# Side-chain recognition between a minibinder and a glyoxalase-family protein

A phenylalanine at the end of a helix marked the binding site on the target, a glyoxalase/fosfomycin resistance/dioxygenase domain-containing protein. Its partner was a helical minibinder of 64 residues. All structures and binding effects described here were computed, not measured.

Target sequence: MQADVFHLAYPIKDKEDTRLFYRDILGCSVGREAKNWIDFNFFGHQLSFHIRPDAFTGPSVTNDVDGKKVPVRHFGAVLDWQDWHVLRDRLVEFNIEFVIKPYIRFKGETGEQATMFFLDPSGNALEFKSFKDRSQIFAP

Starting binder sequence: RLDLEGALKHEYATPDELIKIIYAIYMAAKANEGIDPEYQRELQETHKILMRRLERMQARKAAQ

Computed backbone of the complex, before any changes:
């Protein structure tokens, strides 16, 4: 059994800052919306945001990844190689501040992949990956 | 420091041009938190004005 659409929900601090980032910068169309929440078509998946600034008052939980403190909780998508580079170029064009700047991991090896890691306006962490050989996405 | 007067006077040809400036102002306001309260008010007011211009610009495009 395979799911057709992945669904996830995260808190946000401000709806209009979030709309600018996801709709206008990332290119995600807006789904349904109400006073306290907004949905996006997030690269073909349903991303639901609820306005809960109180979710951001606690300490950050991070891992060390490539010498950087990376939030344990993060989300994103695995894009095809071309689309990953198109998104990377757009984020650079908009001067998005990266936690992990776009780069190639495991270059020349099995599982070679592009990755980039950045924060949304609320501090939610996003990671976008692409595999040079897409058969490697789930490879053991 | 950003040139906020210039950002308000500029004629933006595309939504992307305006979005870039709005995001730069947002980032400057984040970096200035707790530093210069007069500059913070200028950044926030400019951001608010330009967001309204973006909405009008996008509404014209959608009406086509």
């Amino acid at each position: 059994m395979q799911a057709d659409v992945f669904h996830l929900a995260y808190p946000i601090k401000d709806k209009e800052d979030t709309r600018l980032f996801y709709r206008d910068i990332l290119g995600c169309s807006v789904g349904r919306e109400a006073k306290n929440w907004i949905d996006f078509n997030f690269f073909g998946h349903q991303l639901s945001f609820h306005i809960r600034p109180d979710a951001f008052t606690g300490p950050s939980v991070t891992n060390d990844v490539d010498g950087k403190k990376v939030p344990v909780r993060h989300f994103g998508a695995v894009l095809d190689w071309q689309d990953w580079h198109v998104l990377r170029d757009r984020l650079v064009e908009f001067n998005i501040e990266f936690v992990i700047k776009p780069y190639i991991r495991f270059k020349g090896e099995t599982g070679e992949q592009a990755t980039m890691f950045f924060l949304d306006p609320s501090g939610n962490a996003l990671e976008f990956k692409s595999f040079k050989d897409r058969s490697q996405i789930f490879a053991p | 420091r950003l040139d906020l007067e210039g950002a308000l006077k500029h004629e933006y040809a595309t939504p992307d041009e305006l979005i870039k400036i709005i995001y730069a102002i947002y980032m400057a306001a984040k970096a200035n938190e707790g530093i210069d309260p007069e500059y913070q008010r200028e950044l926030q007011e400019t951001h608010k004005i330009l967001m309204r211009r973006l909405e009008r610009m996008q509404a014209r495009k959608a009406a086509q």

The binder's second helix lay across that phenylalanine, Phe94, and the target's Leu20, Phe21, Ile25 and Ile96, while its third helix reached the charged rim. Each trial was compared with the baseline, the best design up to that point.

## 1. Tyr23→Leu

Binder Tyr23, in the second helix, rested against target Phe21, Ile25 and Ile96. Predicted binding strength for the leucine variant was lower than for the baseline. Leucine kept Ile25 and met Phe94 but lost Phe21 and Ile96, and binder Ile22 left target Leu20. The shorter side chain probably could not span the hydrophobic patch.

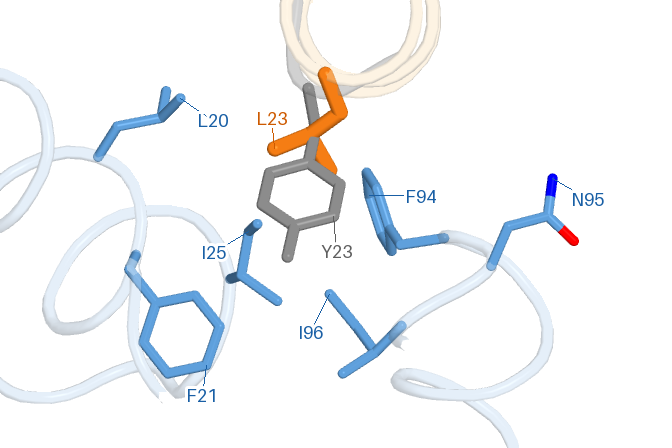
Tyr23→Leu, with the old side chain gray, the new one orange and target residues, including Phe21, Ile25 and Ile96, blue. Dashes in these pictures mark polar contacts in a single prediction; the text follows the consensus of the predictions, so the two can differ.

## 2. Ile19→Trp and Lys20→Gln

In the second helix, Ile19 touched target Leu20, Asp24, Ile25 and Phe94, while Lys20 lay along target Phe94 and formed a salt bridge with Glu93. Carrying both mutations, the binder formed a far weaker predicted interaction than the baseline. No reliable bound arrangement emerged. Crowding by tryptophan, loss of the charge pair, or both might have been responsible.

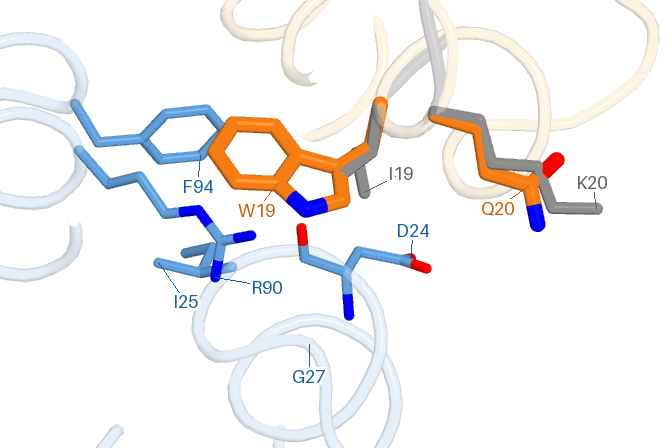
Ile19→Trp and Lys20→Gln, with target Asp24, Ile25 and Phe94.

## 3. Ile22→Thr and Tyr23→Glu

Binder Ile22 covered target Leu20, next to the patch occupied by binder Tyr23. This pair of mutations greatly weakened predicted affinity. The binder could not be placed with confidence, plausibly because two more polar side chains, one of them charged, suited a nonpolar surface poorly.

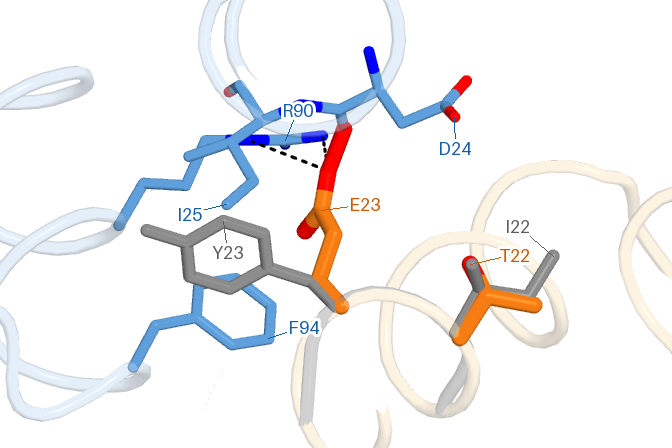
Ile22→Thr and Tyr23→Glu, with target Asp24, Ile25 and Phe94.

## 4. Ile22→Tyr and Tyr23→Phe

The same two binder residues, which together contacted target Leu20, Phe21, Ile25 and Ile96, gained a ring and lost a hydroxyl, respectively. Modelled binding deteriorated sharply, and the binding geometry was uncertain. Added bulk at position 22 was a possible cause, but it could not be separated from the missing hydroxyl.

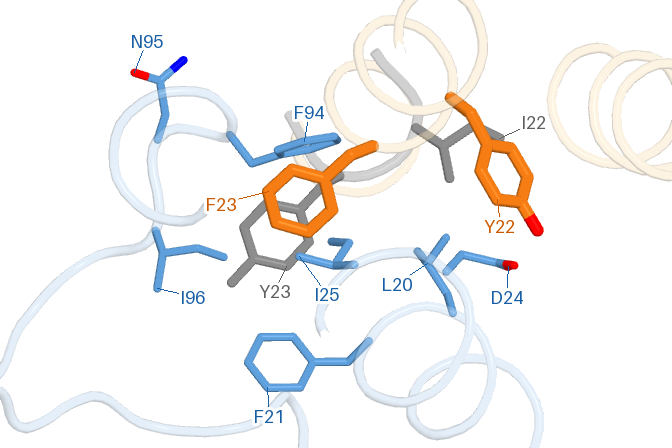
Ile22→Tyr and Tyr23→Phe, with target Leu20, Phe21, Ile25 and Ile96.

## 5. Asp16→Asn and Tyr23→Arg

Asp16, in the binder's second helix, paired with target Arg90 and touched Phe94, while binder Tyr23 covered the hydrophobic patch. Predicted engagement of the target by this variant waned greatly. Asn16 hydrogen-bonded to target Arg90 and Glu93, and the new arginine to the Phe94 backbone. The third helix also gained contacts, but these additions apparently did not repay the lost aromatic packing and Arg90 salt bridge.

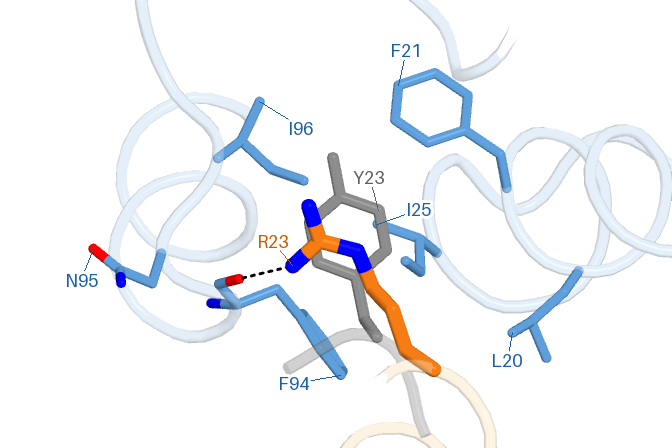
Tyr23→Arg, with target Phe21, Ile25, Phe94 and Ile96.

## 6. Met51→Leu

Met51, in the binder's third helix, leaned on target Leu20. Computed binding strength for the leucine variant was higher than for the baseline, and the mutation was carried forward. Leu51 only grazed target Leu20, so the contacts did not explain the gain. A less flexible side chain may have helped.

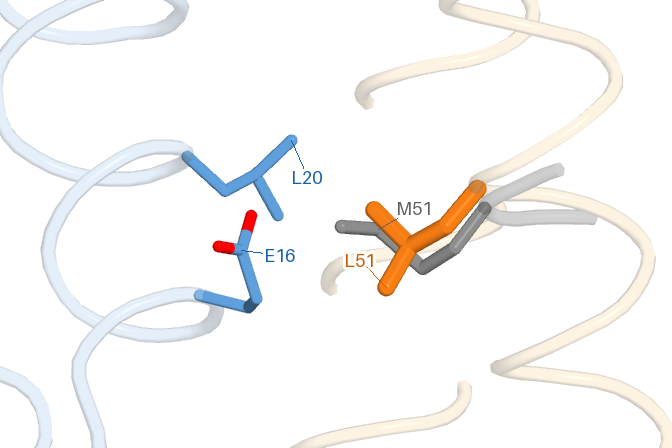
Met51→Leu, with target Glu16 and Leu20.

## 7. Ile19→Trp

Binder Ile19, seated among target Leu20, Asp24, Ile25 and Phe94, was now mutated alone. With tryptophan there, the modelled interaction was far weaker than the baseline's and had no dependable geometry. The indole was probably too large for the space, and could by itself have accounted for the loss in trial 2.

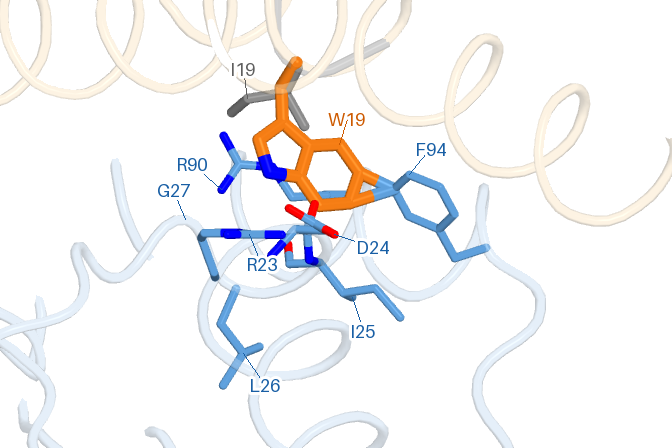
Ile19→Trp, with target Asp24, Ile25 and Phe94.

## 8. Ile19→Leu

The same isoleucine, between target Leu20, Asp24, Ile25 and Phe94, was exchanged for its isomer. The mutation weakened predicted affinity. Leu19 retained only Asp24 and Phe94, while binder Asp16 lost target Phe94 and binder Tyr26 lost target Pro121. With volume unchanged, shape was the likely cause: isoleucine branches at the β-carbon, leucine one carbon farther out.

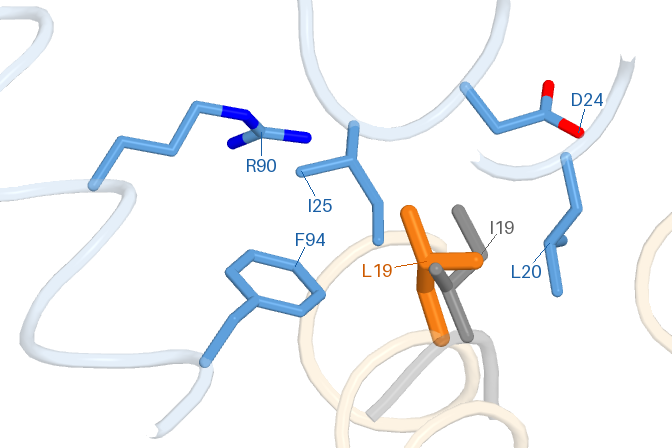
Ile19→Leu, with target Leu20, Asp24, Ile25 and Phe94.

## 9. Met27→Leu

Met27, in the binder's second helix, had no lasting contact with the target. Predicted binding after the mutation remained comparable, and the baseline stood. Leucine merely brushed target Asn95, consistent with a conservative exchange at the edge of the interface.

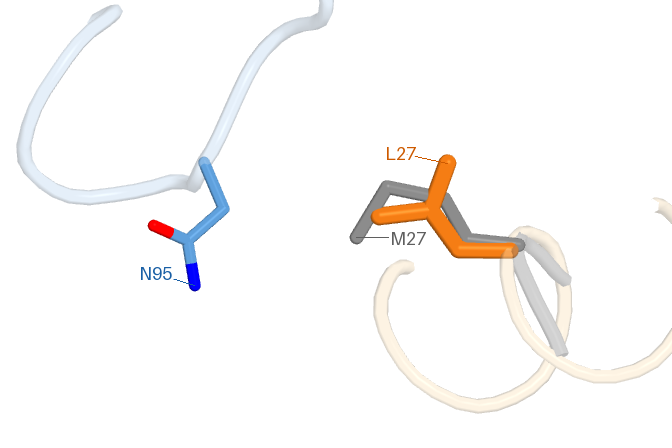
Met27→Leu, with target Asn95.

## 10. Lys20→Leu and Tyr23→Trp

Binder Lys20 met target Glu93 and Phe94, and binder Tyr23 met Phe21, Ile25 and Ile96. Modelled engagement persisted essentially unchanged, and neither mutation was kept. Tryptophan added target Leu20, Phe94 and Pro121, with a hydrogen bond to the Phe94 backbone. The new leucine preserved the lysine's packing without its salt bridge, and binder Asp16 and Ile19 lost some packing. Gains and losses may have cancelled.

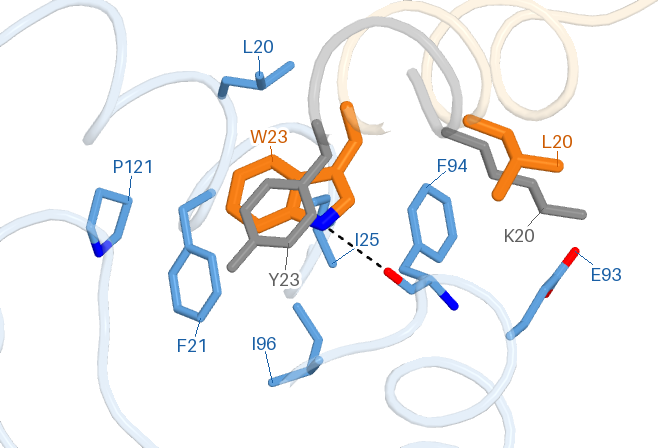
Lys20→Leu and Tyr23→Trp, with target Phe21, Glu93, Phe94 and Pro121.

## 11. Ile22→Asn

Binder Ile22 lay against target Leu20. Predicted binding strength for the asparagine variant fell below that of the baseline. Asn22 scarcely reached that leucine, although binder Leu51 now settled against it. A polar amide was presumably a poor cover for a hydrocarbon side chain.

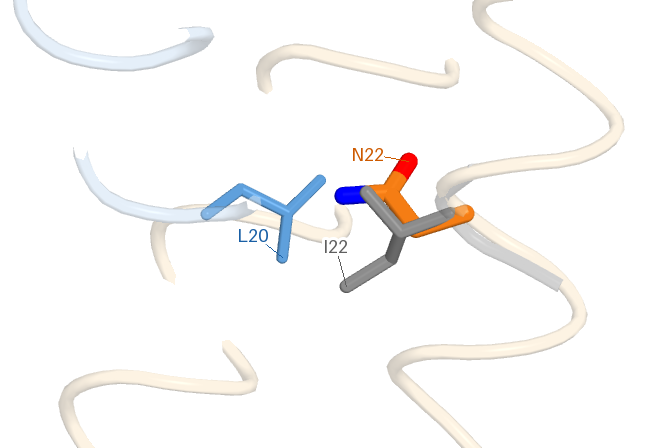
Ile22→Asn, with target Leu20.

## 12. Met27→Tyr

Binder Met27, which lacked a steady partner on the target, was replaced by an aromatic residue. Carrying tyrosine, the binder was predicted to interact far more weakly than the baseline. Tyr27 touched target Ile96 and Glu97 and hydrogen-bonded to the Glu97 backbone, while binder Tyr26 lost target Asp17. Accommodating the ring may have disturbed the seating of the helix.

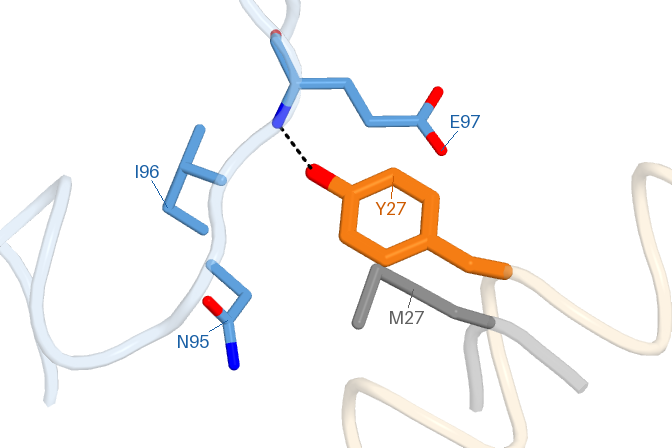
Met27→Tyr, with target Asn95, Ile96 and Glu97.

## 13. Met27→Asp

The same peripheral methionine gave way to a short acidic side chain. The mutation severely weakened computed affinity. Asp27 likewise found no stable partner, so the contacts offered no explanation. Aspartate's low helix propensity, or the cost of a charge near nonpolar surface, might have contributed.

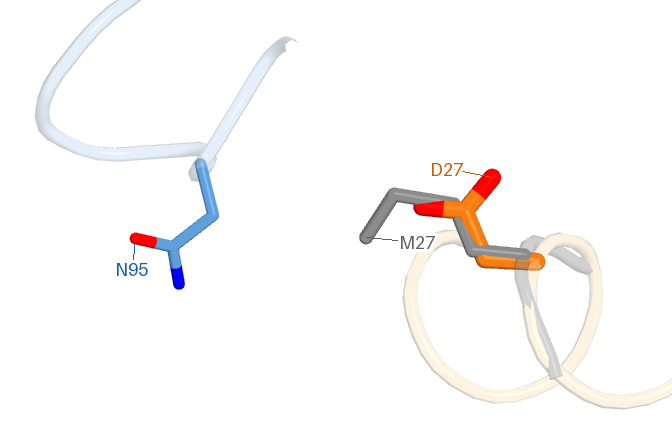
Met27→Asp, with target Asn95.

## 14. Ala7→Leu and Gln44→Lys

Neither Ala7, in the binder's first helix, nor Gln44, in its third, consistently touched the target. Modelled binding after both mutations remained comparable, and they were not retained. The new side chains also stayed clear of the target, which probably explained the indifference.

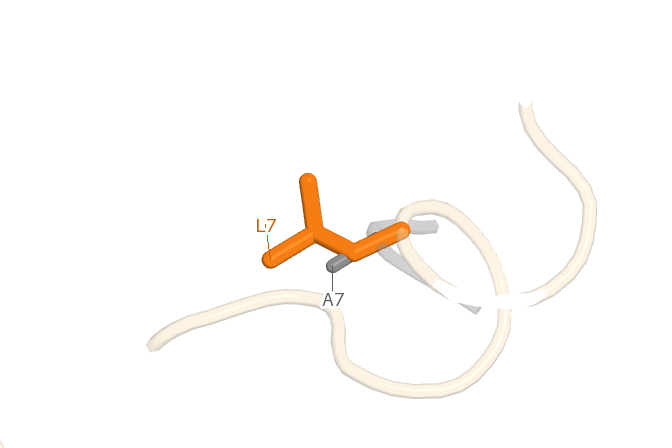
Ala7→Leu, with no target residue near enough to be drawn.

## 15. His47→Lys

His47, in the binder's third helix, made only glancing contact with target Asp17. Predicted engagement by the lysine variant intensified, and it became the baseline. Lys47 formed a salt bridge with Asp17, probably because it offered a longer reach and a more dependable positive charge than histidine.

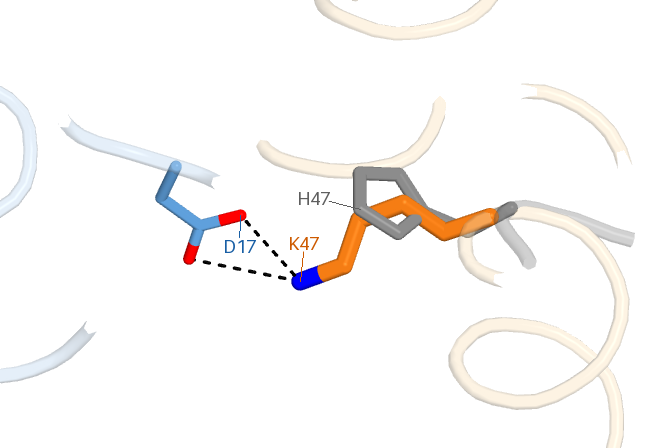
His47→Lys, with target Asp17.

## 16. Glu55→Leu and Gln58→Ala

Farther along the third helix, Glu55 paired with target Arg23 while lying near the like-charged Glu16, and Gln58 hydrogen-bonded to target Arg23 and Asp24. Expected binding strength for the double variant was far lower than for the baseline. Neither replacement maintained contact with the target. Losing the polar network seemingly outweighed any relief from repulsion, though each mutation's share remained unknown.

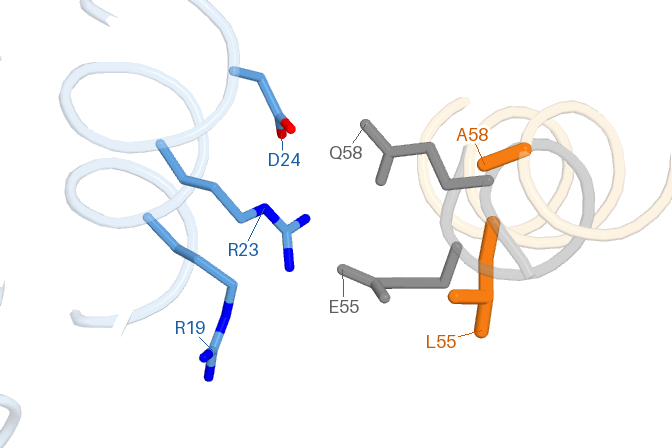
Glu55→Leu and Gln58→Ala, with target Arg19, Arg23 and Asp24.

## 17. Ile19→Thr and Tyr26→Ile

Binder Ile19 contacted target Leu20, Asp24, Ile25 and Phe94. Two turns along the helix, Tyr26 rested on target Asp17 and Pro121 and hydrogen-bonded to the proline's backbone. Predicted binding after the two mutations improved, and both were kept.

Thr19 preserved the isoleucine's contacts, plausibly because it too is β-branched. Ile26 kept the tyrosine's packing without the hydrogen bond. Elsewhere, binder Lys47 gained a salt bridge with target Asp14, and binder Tyr23 lost a contact it had acquired with target Leu20. A small resettling of the binder may have helped, but neither mutation could be credited alone.

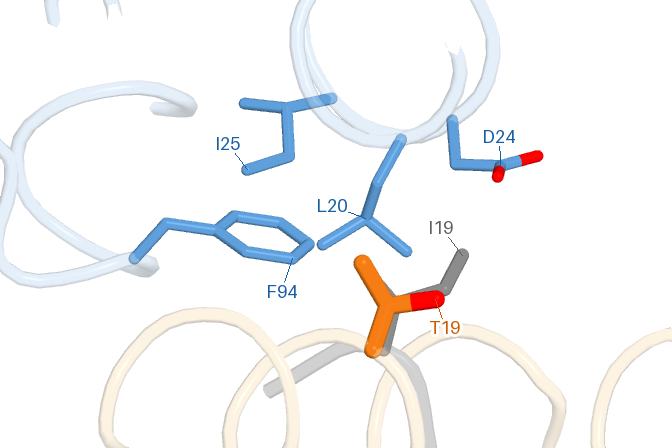
Ile19→Thr, with target Leu20, Asp24, Ile25 and Phe94.

## The resulting design

The best design combined Ile19→Thr, Tyr26→Ile, His47→Lys and Met51→Leu. Its interface was modelled with confidence, and its predicted binding was far better than that of the starting binder.

Final binder sequence: RLDLEGALKHEYATPDELTKIIYAIIMAAKANEGIDPEYQRELQETKKILLRRLERMQARKAAQ

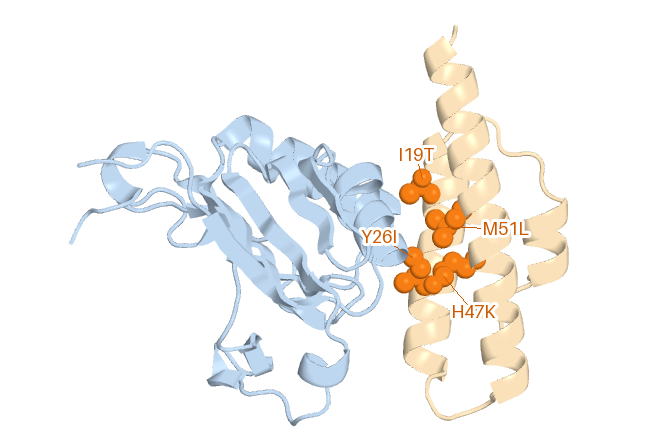
The whole final complex, with the target pale blue, the binder pale orange and side chains that differ from the start as orange spheres.

## What the predictions favored

At the hydrophobic center, the predictions favored a compact, β-branched side chain at binder position 19, isoleucine at 22 against target Leu20, and a large aromatic at 23 over target Phe21, Ile25 and Ile96. Tyrosine served there, and tryptophan was tolerated alongside Lys20→Leu. Isoleucine suited position 26 in company with Thr19, and leucine was preferred to methionine at 51.

Around this center, the best model had complementary polar groups: binder Asp16 and Lys20 facing target Arg90 and Glu93, binder Lys47 facing target Asp14 and Asp17, and binder Glu55 and Gln58 facing target Arg23, with the glutamine also reaching Asp24.

The predictions disfavored tryptophan or leucine at binder position 19, asparagine at 22, leucine at 23, and tyrosine or aspartate at 27. They also disfavored the combinations that put a charge at 23, paired tyrosine at 22 with phenylalanine at 23, or stripped the polar groups from 55 and 58.